The target is a DNA-binding MarR family transcriptional regulator.

Target sequence: MNEQIRQETEKQIEQQTGWQPEQQIKQQLETLNQQIKELTGIYHQAAARLGISDNEFWVWYTLFVMGEEYSQQDICEMWSLPKQTVNSAVANMVKKKFVKLEAVPGTRNRKLLRLTDSGKSYVEGIVQPVFAAEYRTFVRLSEQERQICISLLGKYIGCFREELRELAALE

Starting binder sequence: QSGRITVGEFRAFIERLMEESGYYEEFRDVFDVFSSENFDEDEEEDADFYIDIVDNMLDDDEFDYFLERFREWQ

The predicted pose of the binder on its target:
């Protein structure tokens, strides 16, 4: 029974241009991707209302929410941000005296971004309302739902990264 | 002098390094930062401001080259 069903599914995939996903799983992927795009769009609209770019928003978010233990390179990798755009944003933050660059002992080219007192006041006005809204949203889920959400998303991302790494290796 | 450098003066200096060094793309990246809408050419900043930003953008060899030329220029 299970082997026969599996073989029929494989035949259907191969008969339509060499690969065809099961319809239910295809629809689930479509829904997931649309939901991810909607969530990204919510953050984009928040940044736009604040008059800042998405890239600048995530730098501020890191400094306000996650702490001041990160270099510019860390932030770029963490959020997949373009290096040159972040370079420009950080240079402007330093010019405005909102951010200082502090050297990391044992490295030559890594500096941590530190908020000044005026920077803390500024970023709080920008990021705190968004963080408060996402916090209030997240706590509407039960503790178990929050843990399951994080676990499943982490599993999906990890598996997908591996699949794409294998795909790049075939080229 | 006061150690204050206009953004316009700094951009011209970097543009020269783009043309004279083997680090064209690296100094082009620096030039582009200071050519953005965030900076007017008449704005002034102290030398440490420019040094810190450039240090944050370049590797050790590129920065050492920059710093030597920058201090000669100053």
């Amino acid at each position: 029974m299970n082997e026969q069903i599996r073989q029929e599914t494989e035949k259907q995939i191969e008969q339509q241009t060499g690969w065809q996903p099961e319809q239910q799983i295809k629809q689930q992927l479509e829904t997931l991707n649309q939901q991810i795009k909607e969530l990204t769009g919510i953050y984009h609209q928040a940044a736009a209302r604040l008059g800042i770019s998405d890239n600048e928003f995530w730098v501020w978010y890191t400094l306000f929410v996650m702490g001041e233990e990160y270099s510019q390179q860390d932030i770029c990798e963490m959020w997949s941000l373009p290096k040159q755009t972040v370079n420009s944003a950080v240079a402007n933050m330093v010019k405005k005296k909102f951010v200082k660059l502090e050297a990391v002992p044992g490295t030559r080219n890594r500096k941590l971004l530190r908020l000044t007192d005026s920077g803390k006041s500024y970023v709080e006005g920008i990021v705190q309302p968004v963080f408060a809204a996402e916090y209030r949203t997240f706590v509407r889920l039960s503790e178990q739902e929050r843990q399951i959400c994080i676990s499943l998303l982490g599993k999906y991302i990890g598996c997908f990264r591996e699949e794409l790494r294998e795909l790049a290796a075939l080229e | 002098q006061s150690g204050r450098i206009t953004v316009g003066e700094f951009r011209a200096f970097i543009e020269r390094l783009m043309e004279e060094s083997g680090y064209y793309e690296e100094f082009r990246d620096v030039f582009d930062v200071f050519s953005s809408e965030n900076f007017d050419e008449d704005e002034e900043e102290d030398a440490d401001f420019y040094i810190d930003i450039v240090d944050n953008m370049l590797d050790d060899d590129e920065f050492d080259y920059f710093l030597e030329r920058f201090r000669e220029w100053q």

Every structure here, and every gain, loss or tie, is a computational estimate rather than a measurement.

Do the binder swaps F49->Y and D52->L together hurt or help binding to the target? They are predicted to hurt. In helix 3, Y49 keeps the phenylalanine's packing on target V94 and K95 and adds a hydrogen bond to the backbone of A91. L52 trades a salt bridge with target K111 for packing on L101 and K111. Either the lost charge pair or a poorly accommodated hydroxyl could be the cost. The starting design remains the incumbent.

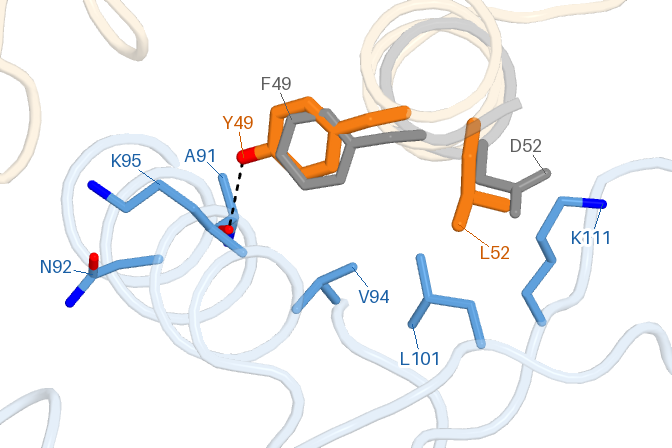
F49->Y and D52->L near target A91, V94, K95, L101 and K111, with old side chains gray, new ones orange and target residues blue. These views use one predicted model apiece and draw its polar contacts as dashes; the text counts only contacts that most of the models share.

Are D55->E and R69->N likely to hurt the interaction? Yes, the prediction is weaker binding, and both are dropped. E55, in helix 3, keeps the salt bridge to target K111, and its longer side chain also reaches N109. Position 69, in helix 4, has no lasting contact with the target either way. These contacts do not explain the loss.

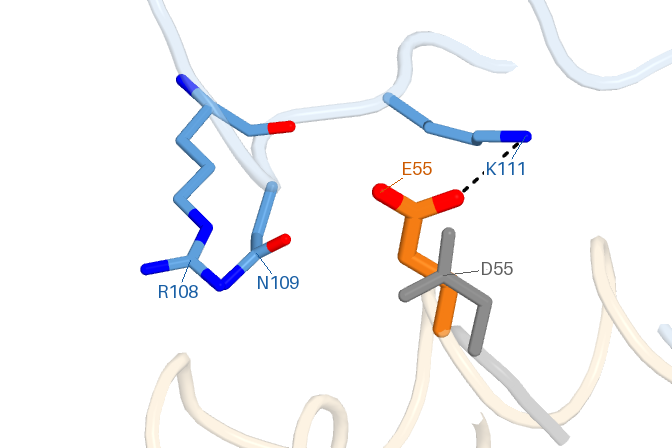
D55->E with target R108, N109 and K111.

How does D55->Y change affinity for the target? It probably lowers it. The tyrosine packs on target N109 and K111 and hydrogen-bonds to the backbone of R108 and N109, but it cannot form the salt bridge with K111. Binder N56 also loses its packing on target L101. The new contacts apparently fail to repay those losses, so the incumbent keeps its short, acidic D55.

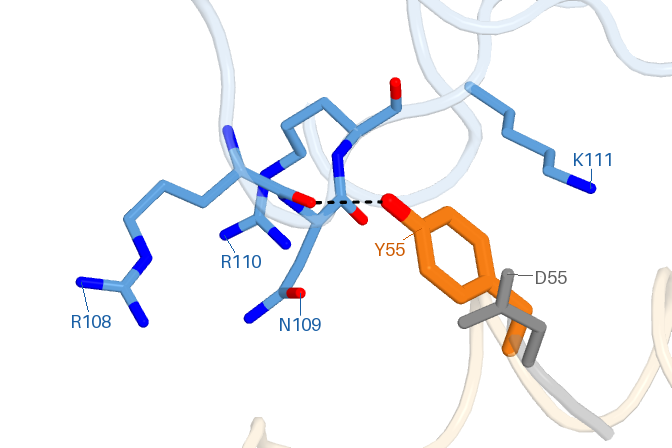
D55->Y beside target R108, N109, R110 and K111.

Does D29->N hurt or help binding? Neither, by the prediction. This helix 2 residue rests against target Q84 and makes a backbone hydrogen bond with it, and both contacts survive. Asparagine has nearly the shape of aspartate, so the charge seems to matter little here. The incumbent stays.

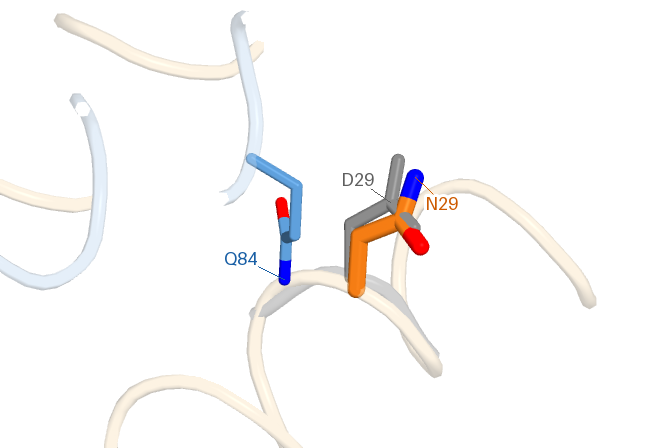
D29->N next to target Q84.

Would you expect N38->Y and R71->E to hurt the interaction? No, they are predicted to help greatly. In the loop between helices 2 and 3, N38 lies against target N92 and makes a backbone hydrogen bond with K95. Y38 keeps both contacts, extends the packing to target E56, S88 and A89, and hydrogen-bonds to E56. A large ring with a polar tip can cover this surface and still pair with the carboxylate.

Position 71, in helix 4, makes no stable contact before or after, so the tyrosine is the likelier cause, though this round does not isolate it. The gain comes even as binder D52 loses its salt bridge to target K111. Both swaps enter the new incumbent.

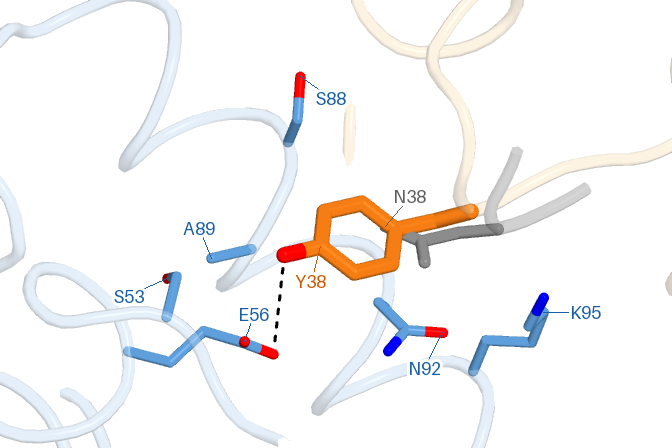
N38->Y among target S53, E56, S88, A89, N92 and K95.

What do E43->M and D60->S do to affinity? They probably lower it sharply, and neither is kept. The binder's loop residue E43 forms a salt bridge with target K95, which methionine only grazes. In helix 4, S60 still touches target R108 but lacks the aspartate's salt bridge to it. Removing two charge pairs at once plausibly explains the drop, though the share of each is unknown.

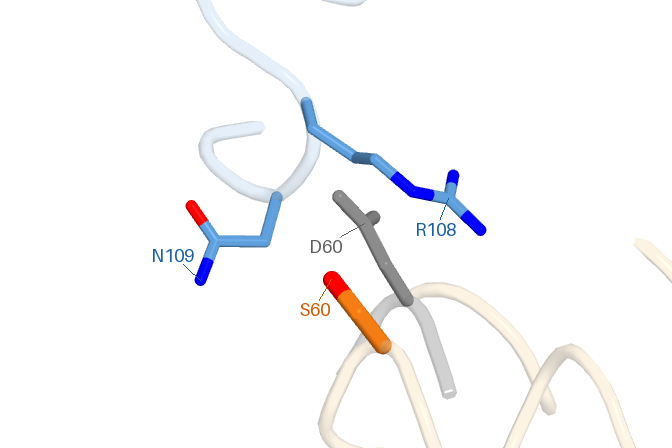
D60->S near target R108 and N109.

Do Y38->L and D59->G hurt or help binding? They hurt badly in the prediction. Leucine retains the packing on target S88 and N92 and the backbone bond with K95, but it reaches neither E56 nor A89. In the loop after helix 3, G59 gives up only a glancing contact with target N109, although glycine may also loosen the backbone. The larger visible loss is at position 38, and the incumbent stands.

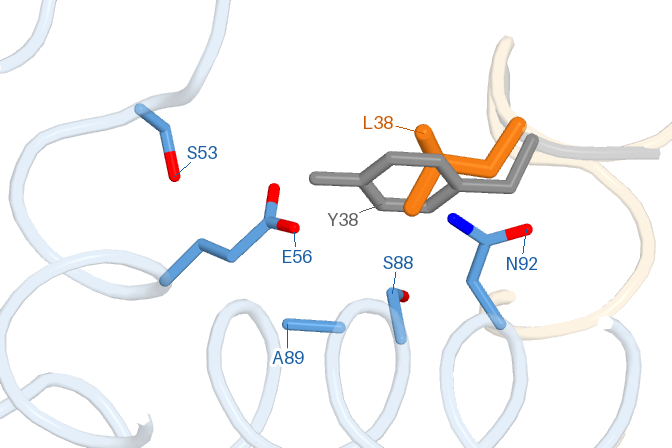
Y38->L with target S53, E56, S88, A89 and N92.

Is Y38->L paired with E45->L likely to hurt the interaction? Yes, the computed result is far worse. In the incumbent, Y38 is bonded to target E56, while the loop residue E45 just brushes K95. The variant cannot be placed on the target with confidence, so its contacts cannot be read. Losing the tyrosine is a reasonable suspect, and the pair is discarded.

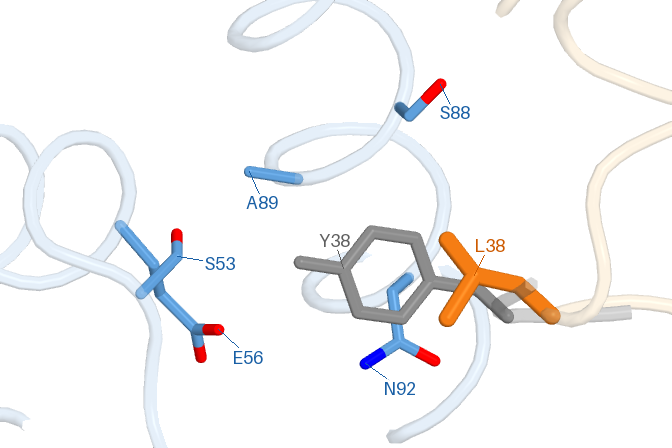
Y38->L and the target patch of S53, E56, S88, A89 and N92.

How does F39->M affect affinity? It probably lowers it. In the binder's loop, F39 lies against target A91 and K95, whereas methionine holds only A91. A flat, rigid ring likely covers the lysine's hydrocarbon stem better than a flexible chain does. Binder E43 gains some packing on K95, apparently too little to compensate, and F39 stays.

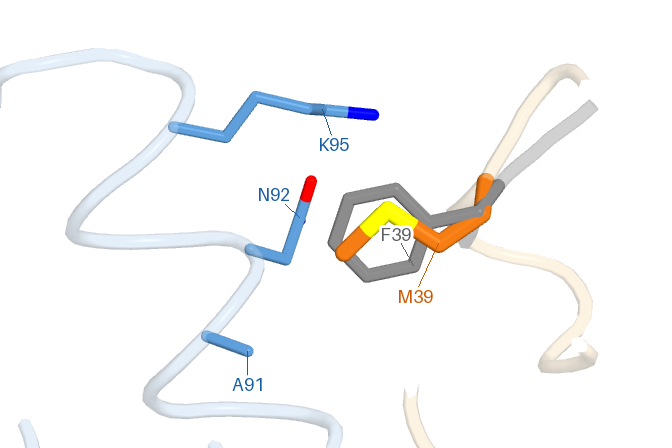
F39->M beside target A91, N92 and K95.

Do Y38->L and D59->H hurt or help binding? They are predicted to hurt a great deal. H59 turns a faint contact with target N109 into packing and a hydrogen bond, and binder D52 and D64 gain salt bridges to target K111 and R108. Yet L38 again misses target E56 and A89. With three different partners, Y38->L has now accompanied a large loss, which points to the tyrosine as an anchor. The incumbent is unchanged.

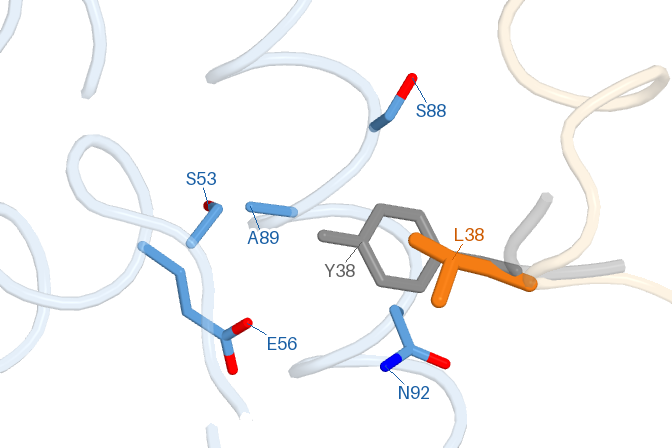
Y38->L amid target S53, E56, S88, A89 and N92.

Should we expect Y38->F and E45->D to hurt the interaction? Yes, they likely do, and both are set aside. Phenylalanine preserves the packing on target S88, A89 and N92, but without the hydroxyl it loses all contact with E56. D45, like the glutamate, scarcely meets target K95. The loss is smaller than in the leucine rounds, suggesting that ring and hydroxyl each contribute, though the accompanying swaps blur the comparison.

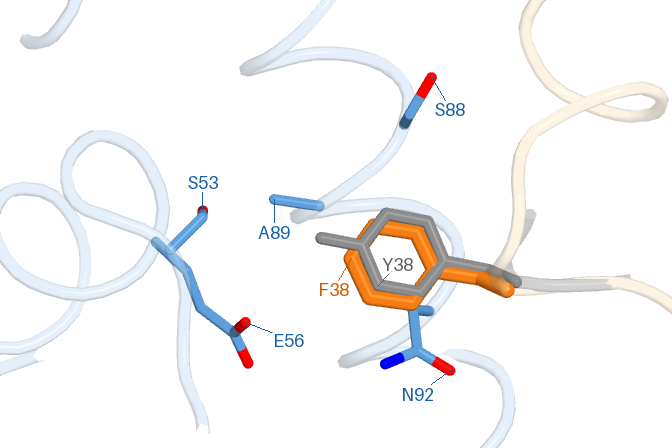
Y38->F with target S53, E56, S88, A89 and N92.

How does E43->Q change affinity? It probably lowers it. Glutamine is about the size of glutamate and packs against target K95, but it has no charge for the salt bridge. Because this swap comes alone, it is good evidence that the charge matters at position 43. The incumbent keeps E43.

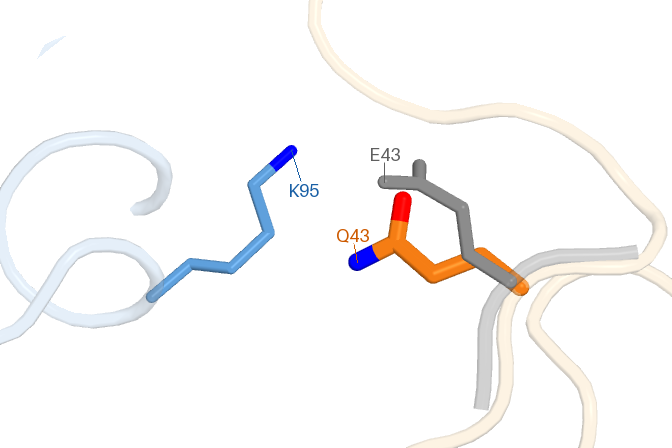
E43->Q next to target K95.

Does E45->L on its own hurt or help binding? It is predicted to help. Where the glutamate only skims target K95, leucine packs against it, and binder E43 now packs there too. A lysine has a long nonpolar stem beneath its charged tip, and with E43 already pairing with the tip, a hydrophobic neighbor seems more useful than another acid. This also points to Y38->L as the trouble when the two swaps were combined. L45 joins the incumbent.

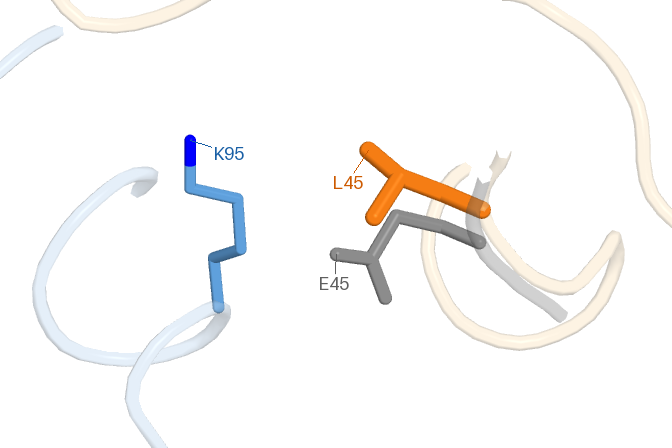
E45->L beside target K95.

Is E43->K likely to hurt the interaction? Yes, weaker binding is expected. E43 both packs on target K95 and forms a salt bridge with it, while K43 holds no steady contact with the target. Like charges presumably keep the two lysines apart. Methionine, glutamine and lysine have all lost this bridge in designs that fare worse, and E43 remains.

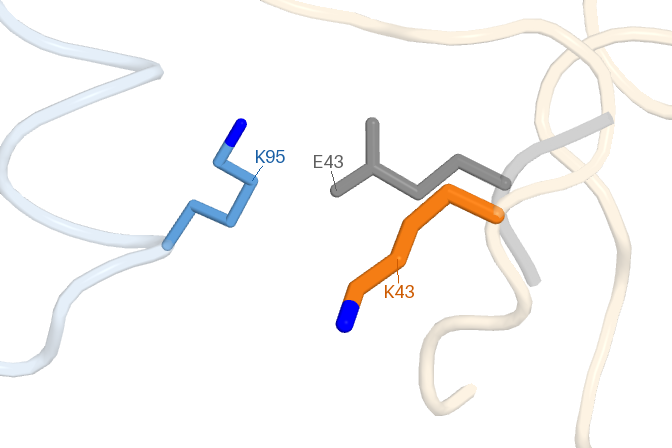
E43->K near target K95.

What does D32->G do to affinity? It probably leaves it about the same. In helix 2, D32 leans on target Q84, whereas glycine makes only faint contact with Q84 and S88. Removing the whole side chain has little effect, so this packing appears to contribute little. The incumbent is retained.

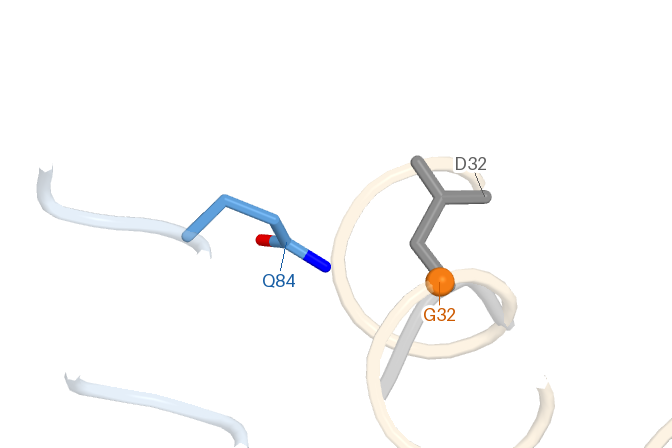
D32->G with target Q84.

Do E19->D and D52->E hurt or help binding? Neither, as far as the prediction shows. Position 19, in helix 1, has no persistent target contact with either acid. In helix 3, the longer E52 packs on target L101, which D52 hardly reaches. That added contact brings no evident benefit, and neither swap is carried forward.

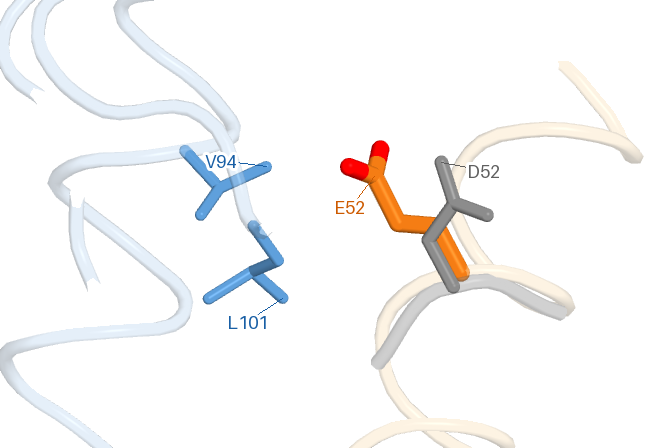
D52->E near target V94 and L101.

Are F39->L and F49->Y likely to hurt the interaction? Yes, the predicted loss is large, and both are rejected. L39 keeps contact with target K95 but loses A91. Y49 again packs on target V94 and K95 and hydrogen-bonds to the backbone of A91. Elsewhere, binder Y38 stops packing on target E56, and D32 on Q84, which suggests a wider shift in the fit. Neither swap can be blamed alone, but every round that replaces either phenylalanine fares worse.

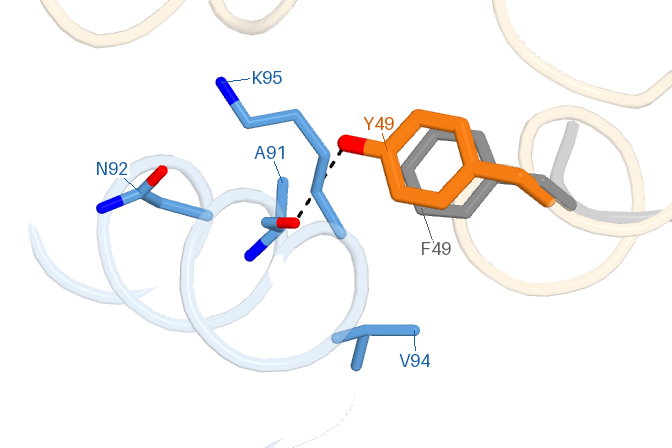
F49->Y with target A91, N92, V94 and K95.

The best design overall carries N38->Y, E45->L and R71->E. It is predicted to bind far better than the start, with a confidently modelled interface.

Final binder sequence: QSGRITVGEFRAFIERLMEESGYYEEFRDVFDVFSSEYFDEDEELDADFYIDIVDNMLDDDEFDYFLERFEEWQ

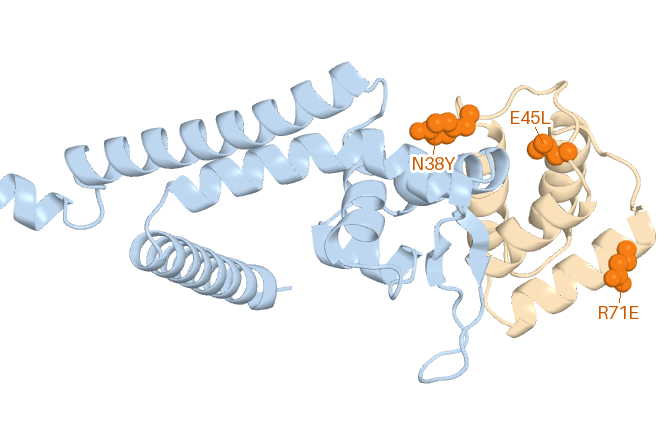
The final complex, with the target pale blue, the binder pale orange and the side chains that differ from the start as orange spheres.

The predictions favor a binder that closely covers the target helix bearing S88, A91, N92 and K95. At binder position 38 they favor tyrosine, whose ring spans target S88, A89 and N92 and whose hydroxyl can reach E56. Around target K95 they favor one acid, E43, for the charged tip, and nonpolar F39, L45 and F49 for the stem and nearby A91 and V94. Further along, they favor keeping D55 paired with target K111. Binder V33, I53, N56 and M57 also contact the target but are untested, while positions 29, 32 and 52 appear to tolerate the swaps N, G and E, respectively.

The predictions argue against shrinking Y38 or removing its hydroxyl, neutralizing or reversing the charge at 43, replacing either phenylalanine, and putting a bulky neutral residue at 55. They also caution against trusting an added hydrogen bond by itself, since Y49, Y55 and H59 each make new ones in designs computed to bind less well.